Fitting a Small Helical Binder to a Loop-Rich Face of Peptide Deformylase

A protein surface built largely from loops sets a mixed chemical problem. Greasy side chains and prolines lie exposed and reward nonpolar cover, yet charged side chains stand close by, and the loop backbone offers polar groups that need hydrogen-bonding partners. A binder must cover the first, pair with the second and satisfy the third, all with a few side chains on a rigid scaffold.

The target here is peptide deformylase, the enzyme that removes the formyl group from the start of newly made bacterial proteins; the sequence shown may be one domain of it. When this account speaks of better or worse binding, it reports a computed prediction, and the structures are computed too; nothing was measured.

Target sequence: MPLLKMRLVPDPILRQQAKKIKRVPENFTKYTSDMIETMHAEHGVGLAANQVGSLQKVAVIQLPEWEEAIILINPEITRREGEREVEEGCLSIPGYRGTVKRSEKVRAKAIGLDGKVIRIKAEGLFAQALEHETDHLNGVLYIDHLVSQDSLTKVTYTPEEETQPNNAEHAMPETLEDSGIEKH

The binder is a minibinder of 70 residues, folded as three helices.

Starting binder sequence: DDDDYDDDDDDEELLRKLKNPDDYYYYLMRLAKLFKRLAEKQGDDEYYYEFMSQFKYYLKLFEKEKKKQQ

A model of the two together, with the target as the first chain:
């Protein structure tokens, strides 16, 4: 059972804008750890606080093969480049996936737990995850971006398929080198 | 299951805080149409029934909150 309760569509919290965090709360090390554990238990690669019942502007992302998650406070996409069609799923819409348009590359900024600015240049799955999670924090779901209503389909699973990155939770990168991160 | 988070009270507060309640109502209706259409074409399952259960719950709360404003 995950530590935090997953909120599912059509829960109204998923359509509300999270509030900017003015000062990093002292409990955020524990809270974001709980978010990361919840994300892992649900086999996701990203999680926004709205999805677990909080209207605070914080998200966590851990792509496949990353040793650690990143924690993004007040994340903001500052530039978008290019366009591609990708498949997405969402922990708040279990059992479905759809094709959406996303940027090929993004720049983002956020604040880490230490209060310092994090500047990100991302492409591939990381860019996709950044757009997906920042959308959540603004009350936007991937189904708002479907290329067509018919691209939304049900996913049939076996238990072994739930461990694969291309299942309903999120799309996987073509290569990890396309997911540039400057964490330092 | 005796986990007594009183979700109704929290959900009622979220609904009261909606800046545009008509947008949320419209969103509920569009989602219901989307998932009903998917169930007709691809079959229903546990997720569809869970969605419809939650849809009815939030619609009922939304209508209750609108009545309080009359």
């Amino acid at each position: 059972m995950p530590l935090l309760k997953m909120r599912l569509v059509p829960d109204p919290i998923l359509r509300q804008q999270a509030k900017k965090i003015k000062r990093v709360p002292e409990n955020f090390t524990k809270y974001t750890s709980d978010m990361i554990e919840t994300m892992h238990a649900e086999h996701g690669v990203g999680l926004a606080a709205n999805q677990v019942g909080s209207l605070q502007k914080v998200a966590v992302i851990q792509l496949p093969e990353w040793e650690e998650a990143i924690i993004l406070i007040n994340p903001e996409i500052t530039r978008r480049e290019g366009e591609r069609e990708v498949e997405e799923g969402c922990l708040s819409i279990p059992g479905y996936r759809g094709t959406v348009k996303r940027s090929e590359k993004v720049r983002a900024k956020a604040i880490g737990l230490d209060g310092k600015v994090i500047r990100i240049k991302a492409e591939g799955l990381f860019a996709q995850a950044l757009e997906h999670e920042t959308d959540h924090l603004n009350g936007v779901l991937y189904i708002d971006h479907l290329v067509s209503q018919d691209s939304l389909t049900k996913v049939t699973y076996t238990p072994e398929e739930e461990t694969q990155p291309n299942n309903a939770e999120h799309a996987m990168p073509e290569t990890l080198e396309d997911s540039g991160i400057e964490k330092h | 299951d005796d986990d007594d988070y009183d979700d109704d009270d929290d959900d009622e507060e979220l609904l009261r805080k909606l800046k545009n309640p008509d947008d949320y109502y419209y969103y509920l209706m569009r989602l219901a149409k989307l998932f009903k259409r998917l169930a007709e074409k691809q079959g229903d399952d546990e997720y569809y029934y869970e969605f419809m259960s939650q849809f009815k719950y939030y619609l009922k709360l939304f209508e209750k909150e609108k009545k309080k404003q009359q």

In the starting model, the second helix of the binder lay across the middle of the site. Its Tyr27, Leu28 and Leu31 covered target Pro10, while Phe35 and Leu38 reached target Tyr96. At the far end of that helix, Arg37 and Lys41 formed salt bridges with target Asp150, and Gln42 met target Lys154. The first helix placed Leu14 and Leu15 against target Pro12, and the third brought Tyr47, Phe51 and Tyr58 to the loops. Each step below made one or more edits to the working design, meaning the best design so far, and compared the result with it.

The first step was Gln42Leu, at the end of the second helix. Gln42 lay against target Thr153, and both its side chain and its backbone hydrogen-bonded to target Lys154. With Gln42Leu in place, the binder was predicted to outbind the starting design, and the edit was kept. Leu42 touched both Thr153 and Lys154 and kept its backbone hydrogen bond, losing only the one from the side chain. A likely reason is that a nonpolar side chain gains more from being covered here than a polar amide does.

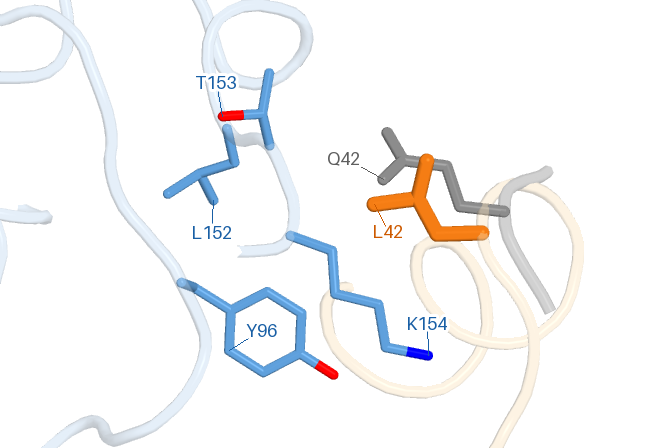
Close-up of Gln42Leu, with the old side chain in gray, the new one in orange and target residues Tyr96, Leu152, Thr153 and Lys154 in blue. These views use one predicted model apiece and draw its polar contacts as dashes; some don't hold up in repeat predictions, and the text doesn't count them.

The next step was Phe35Trp, in the middle of the second helix, where Phe35 sat against target Val9 and Tyr96. With this edit applied, contact with the target was predicted to weaken greatly, and Phe35 stayed. Trp35 in fact made more contacts of its own, reaching target Ile93, Tyr96 and Leu152 and hydrogen-bonding to Tyr96. Nearby, however, Leu42 lost its contact with Thr153 and its backbone hydrogen bond to Lys154, and Asp45 lost a salt bridge to Lys154. Perhaps the larger ring fitted only at the expense of its neighbors.

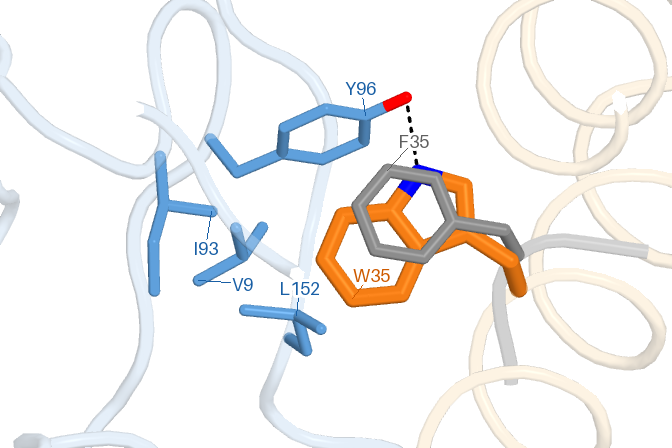
Close-up of Phe35Trp with target residues Val9, Ile93, Tyr96 and Leu152.

Leu18Ile/Phe55Tyr came next. Leu18, in the loop after the first helix, rested on target Gln16; Phe55, on the third helix, was only at the fringe of target Pro10. The model predicted that the binder carrying both edits would bind the target worse, so neither was kept. Ile18 still met Gln16 and Tyr55 remained at the fringe, but the whole binder shifted in its predicted position, and its Asp11 lost a salt bridge to target Arg7. The contacts do not show which edit was responsible.

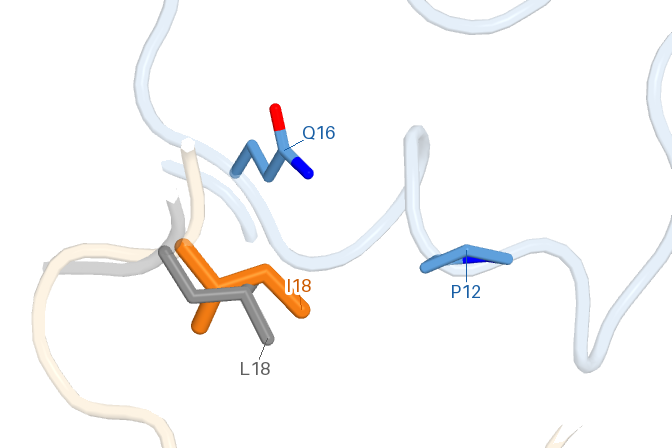
Close-up of Leu18Ile, the old binder laid onto the new pose, with target residues Pro12 and Gln16.

The following step was Tyr47Ile, at the start of the third helix, where Tyr47 covered target Pro94 and Gly95. Tyr47Ile, when placed in the working design, was predicted to shift binding unfavorably, and Tyr47 was retained. Ile47 turned up against target Tyr96 and Lys154 instead, and the salt bridge from Lys41 to target Asp150 was lost. The likely reason is that isoleucine lacks the broad, flat ring that had covered the proline and glycine.

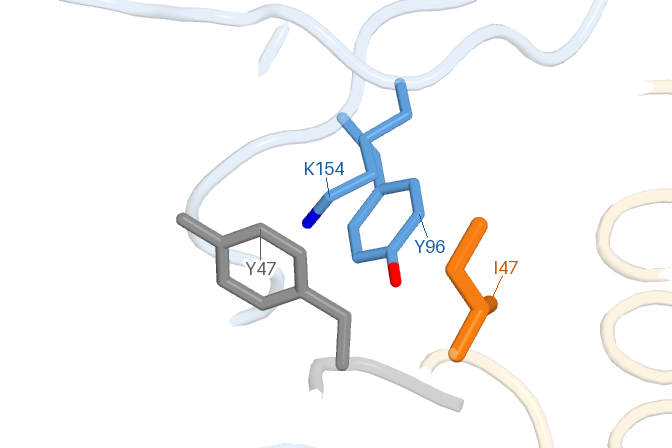
Close-up of Tyr47Ile, the old binder laid onto the new pose, with target residues Tyr96 and Lys154.

Tyr27Lys/Leu31Arg then placed two positive charges on the second helix. Tyr27 had lain against target Arg15 and Leu141, and Leu31 against target Pro10. The predicted affinity of the double edit trailed that of the working design by a wide margin, and both original residues stayed. The model did not settle on a reliable arrangement, so no new contacts can be read. A plausible reason is that long charged side chains are poor substitutes for nonpolar cover, and Lys27 would also have faced the like charge of Arg15.

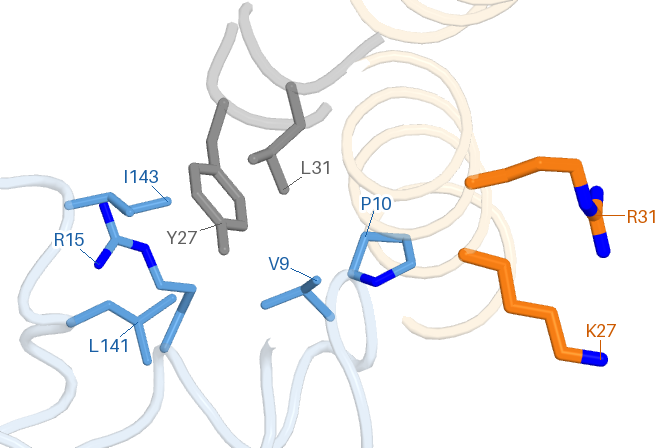
Close-up of Leu31Arg and Tyr27Lys, the variant laid onto the earlier design's pose, with target residues Val9, Pro10, Arg15, Leu141 and Ile143.

Gln54Arg/Phe55Arg changed neighboring residues on the third helix, both of which had only grazed target Pro10. With the two edits in place, the binder was predicted to outbind the working design, and both were carried forward. Arg54 now lay along target Leu8, and its side chain hydrogen-bonded to the backbone of target Val9, while Arg55 stayed at the fringe of Pro10. The new contacts belong to Arg54, which suggests that its longer, polar-tipped side chain helped, although the two edits were not separated.

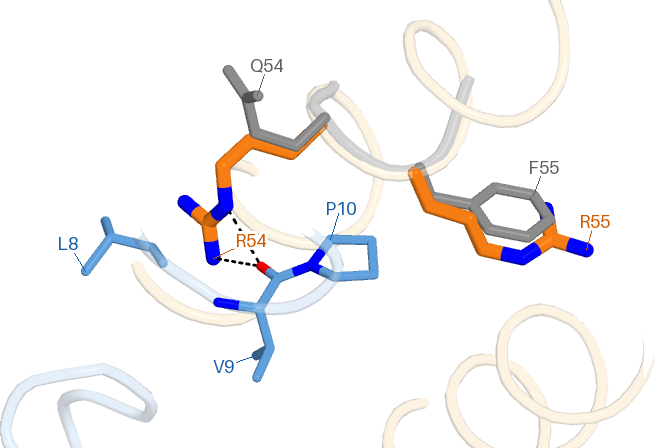
Close-up of Gln54Arg and Phe55Arg with target residues Leu8, Val9 and Pro10.

Tyr24Phe/Phe51Leu followed. Tyr24, on the second helix, lay on target Pro12 and hydrogen-bonded through its side chain to the backbone of target Pro10; Phe51, on the third, covered target Val9 and Pro10. With both edits applied, contact with the target was predicted to weaken greatly, and neither was kept. Phe24 kept Pro12 and met target Arg15 but had no hydroxyl for the hydrogen bond, and Leu51 scarcely reached Val9 and Pro10. Either loss could have contributed, and the step cannot divide the blame.

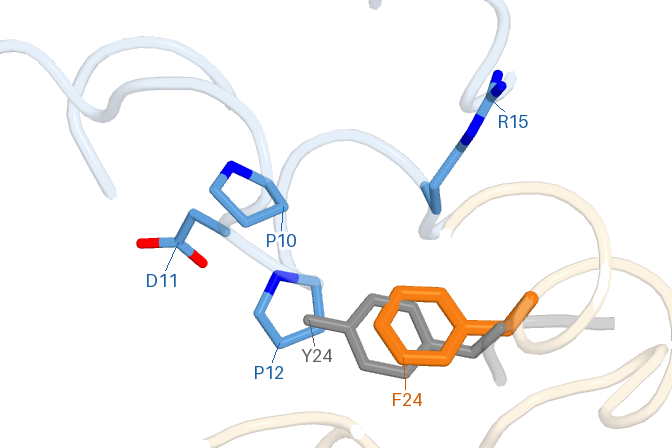
Close-up of Tyr24Phe with target residues Pro10, Asp11, Pro12 and Arg15.

In the next step, Tyr47Phe/Arg54Leu, the edited residues were Tyr47, against target Pro94 and Gly95, and Arg54, with its contact to Leu8 and hydrogen bond to the backbone of Val9. The prediction was that the binder with both edits would bind the target worse, and the working design stood. Phe47 touched target Val9, Ile93, Pro94 and Tyr96, and Leu54 moved onto Pro10. Leucine cannot form the hydrogen bond that Arg54 made, which may explain the result, but the pair leaves this open.

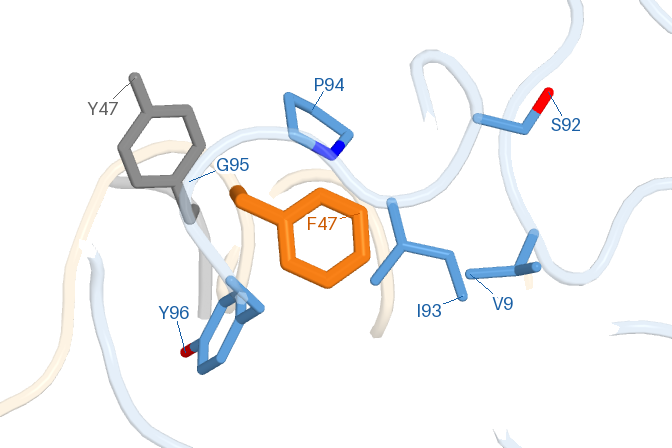
Close-up of Tyr47Phe with target residues Val9, Ser92, Ile93, Pro94, Gly95 and Tyr96.

Leu42Ser/Arg54Met altered two contact residues at once: Leu42, on target Thr153 and Lys154, and Arg54, on Leu8 and the Val9 backbone. Together, when placed in the working design, they were predicted to shift binding strongly in the unfavorable direction, and they were dropped. Ser42 kept only Lys154, without the backbone hydrogen bond, and Met54 touched Leu8 and Pro10 without the hydrogen bond to Val9. Serine is small and polar and methionine cannot replace arginine's hydrogen bonding, so both changes may have counted.

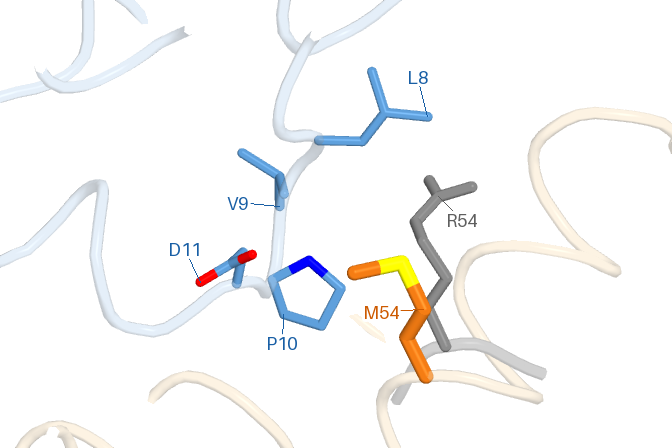
Close-up of Arg54Met with target residues Leu8, Val9, Pro10 and Asp11.

Lys41Val/Tyr47Thr came next. Lys41, near the end of the second helix, formed a salt bridge with target Asp150, and Tyr47 covered Pro94 and Gly95. The predicted affinity conferred by the pair trailed that of the working design, which was left as it was. Val41 had no lasting contact with the target, and Thr47 only skimmed Pro94, Gly95 and Tyr96. Valine has no charge to offer Asp150 and threonine has no ring, so either edit could have done harm.

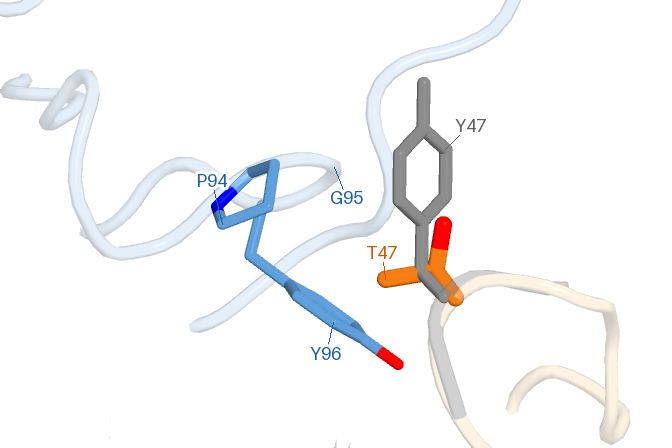
Close-up of Tyr47Thr with target residues Pro94, Gly95 and Tyr96.

Leu14Asn/Asp45Glu joined a change on the first helix to one in the loop before the third. Leu14 lay on target Pro12 and Ile13, with a backbone hydrogen bond to target Gln16; Asp45 formed a salt bridge with target Lys154. With both in place, the binder was predicted to underperform the working design, and neither was adopted. Asn14 kept Ile13 and the backbone hydrogen bond but lost Pro12. Glu45 made no steady contact, though neighboring Asp44 took up a salt bridge to Lys154. The polar asparagine may suit this nonpolar patch poorly, but the edits were not tested apart.

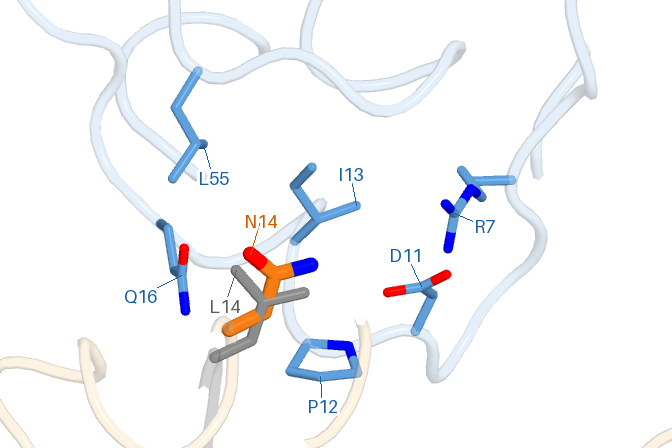
Close-up of Leu14Asn with target residues Arg7, Asp11, Pro12, Ile13, Gln16 and Leu55.

Tyr58Phe removed a single hydroxyl from the third helix. Tyr58 lay against target Pro10, Asp11 and Pro12 and hydrogen-bonded to Asp11. With the edit applied, binding was predicted to persist about unchanged, and Tyr58 remained in the working design. Phe58 kept all three neighbors and lost only the hydrogen bond. This suggests that the ring does most of the work here.

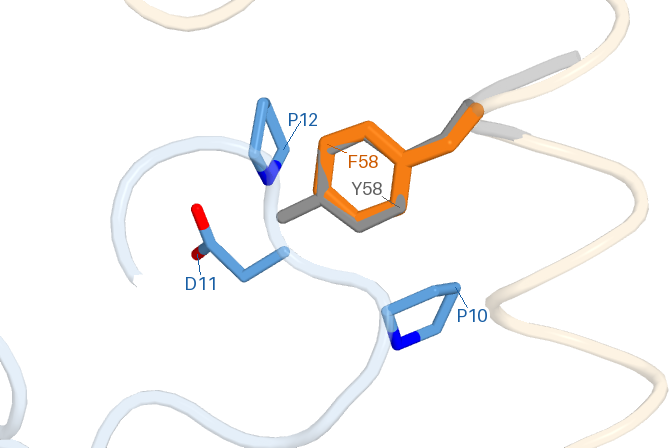
Close-up of Tyr58Phe with target residues Pro10, Asp11 and Pro12.

Tyr27Trp returned to the middle of the second helix, where Tyr27 touched target Pro10, Arg15 and Leu141. The binder with this edit was predicted to bind the target better, and Trp27 entered the working design. It kept all three contacts and added target Val9. Elsewhere, Asp7 gained a salt bridge to target Lys5, while Leu14 lost its backbone hydrogen bond to Gln16. The likely reason is the larger aromatic surface of tryptophan.

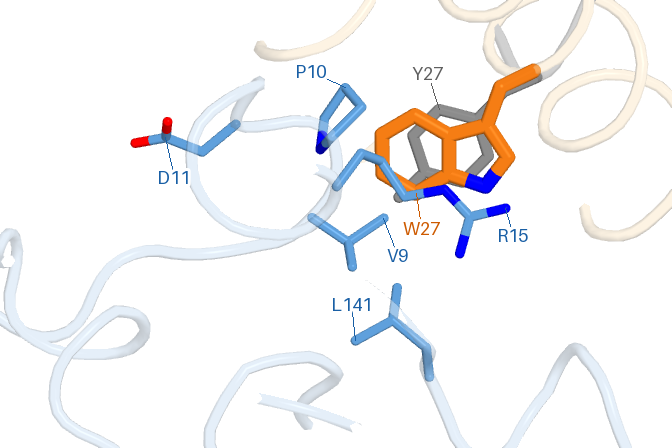
Close-up of Tyr27Trp with target residues Val9, Pro10, Asp11, Arg15 and Leu141.

Asp45Tyr/Arg55Phe edited two residues at the rim. Asp45 was by now only at the edge of target Tyr96 and Lys154, and Arg55 at the edge of Pro10. The pair, when placed in the working design, was predicted to leave binding about where it was, and the working design did not change. Tyr45 found no steady contact, and Phe55 stayed at the edge of Pro10. Residues that touch so little probably have little to lose.

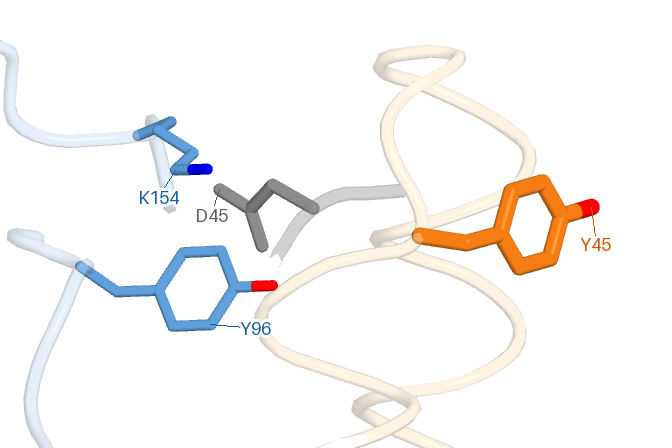
Close-up of Asp45Tyr with target residues Tyr96 and Lys154.

Leu18Val tested the loop position by itself, with Leu18 against target Gln16. The predicted affinity conferred by this edit trailed that of the working design, and Leu18 was kept. Val18 hardly met Gln16, although Leu14 regained its backbone hydrogen bond to that residue. Valine is shorter than leucine, and the lost reach is a likely cause.

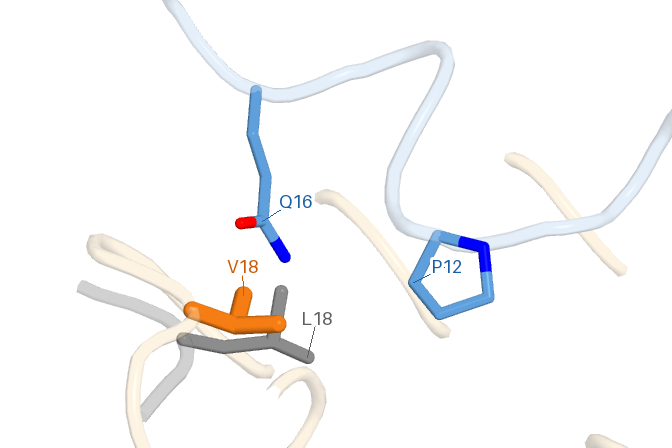
Close-up of Leu18Val with target residues Pro12 and Gln16.

The last step was Tyr47Phe alone. Tyr47 now touched target Pro94, Gly95 and Tyr96. With Tyr47Phe in place, the binder was predicted to match the working design closely, and Tyr47 was kept. Phe47 held Pro94 and Tyr96 but lost Gly95, amid small gains and losses elsewhere. The ring was preserved, which probably matters more than the hydroxyl.

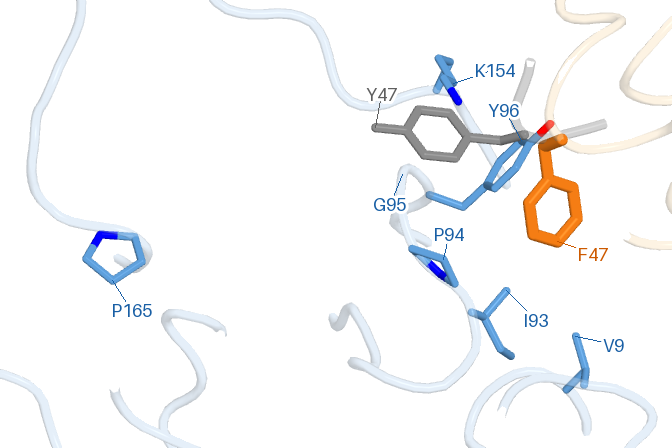
Close-up of Tyr47Phe with target residues Val9, Ile93, Pro94, Gly95, Tyr96 and Lys154.

The best design overall was therefore the one that had gained Trp27. It differs from the start by Tyr27Trp, Gln42Leu, Gln54Arg and Phe55Arg, and it is predicted to bind far better than the starting design.

Final binder sequence: DDDDYDDDDDDEELLRKLKNPDDYYYWLMRLAKLFKRLAEKLGDDEYYYEFMSRRKYYLKLFEKEKKKQQ

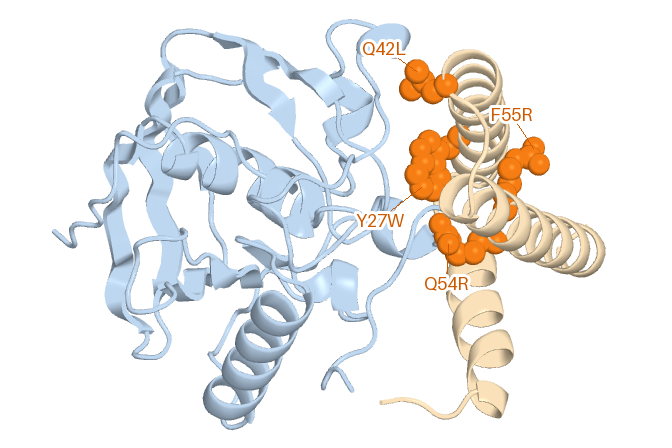
The whole final complex, with the target in pale blue, the binder in pale orange and the side chains that differ from the start as orange spheres.

What this target wants from a binder, as far as the predictions go, is a nonpolar, largely aromatic core with polar groups placed where they have partners. Over target Val9, Pro10, Arg15 and Leu141, they favor a broad aromatic at position 27, with tryptophan ahead of tyrosine. Lysine there, tried together with arginine at 31, fared very badly. Larger is not always better, though: at position 35, phenylalanine was favored strongly over tryptophan. Position 47 wants an aromatic ring over Pro94 and Tyr96, and tyrosine and phenylalanine served about equally well when exchanged alone. Position 58 likewise accepted either. Leucine is favored at 42, against Thr153 and Lys154, and at 18, against Gln16.

Other lessons are less certain because edits came together. Arginine at 54, which reaches Leu8 and the Val9 backbone, arrived with a change at 55, and its replacements by leucine and methionine were also tested only in pairs. Tyr24, Phe51, Leu14 and Lys41 all look worth keeping, but each was changed only alongside another residue. Positions 45 and 55, at the rim, appear tolerant and are poor places to seek large gains. The predictions advise against putting charge into the nonpolar center, trimming side chains that cover the loops, or giving up a hydrogen bond or salt bridge without checking what replaces it.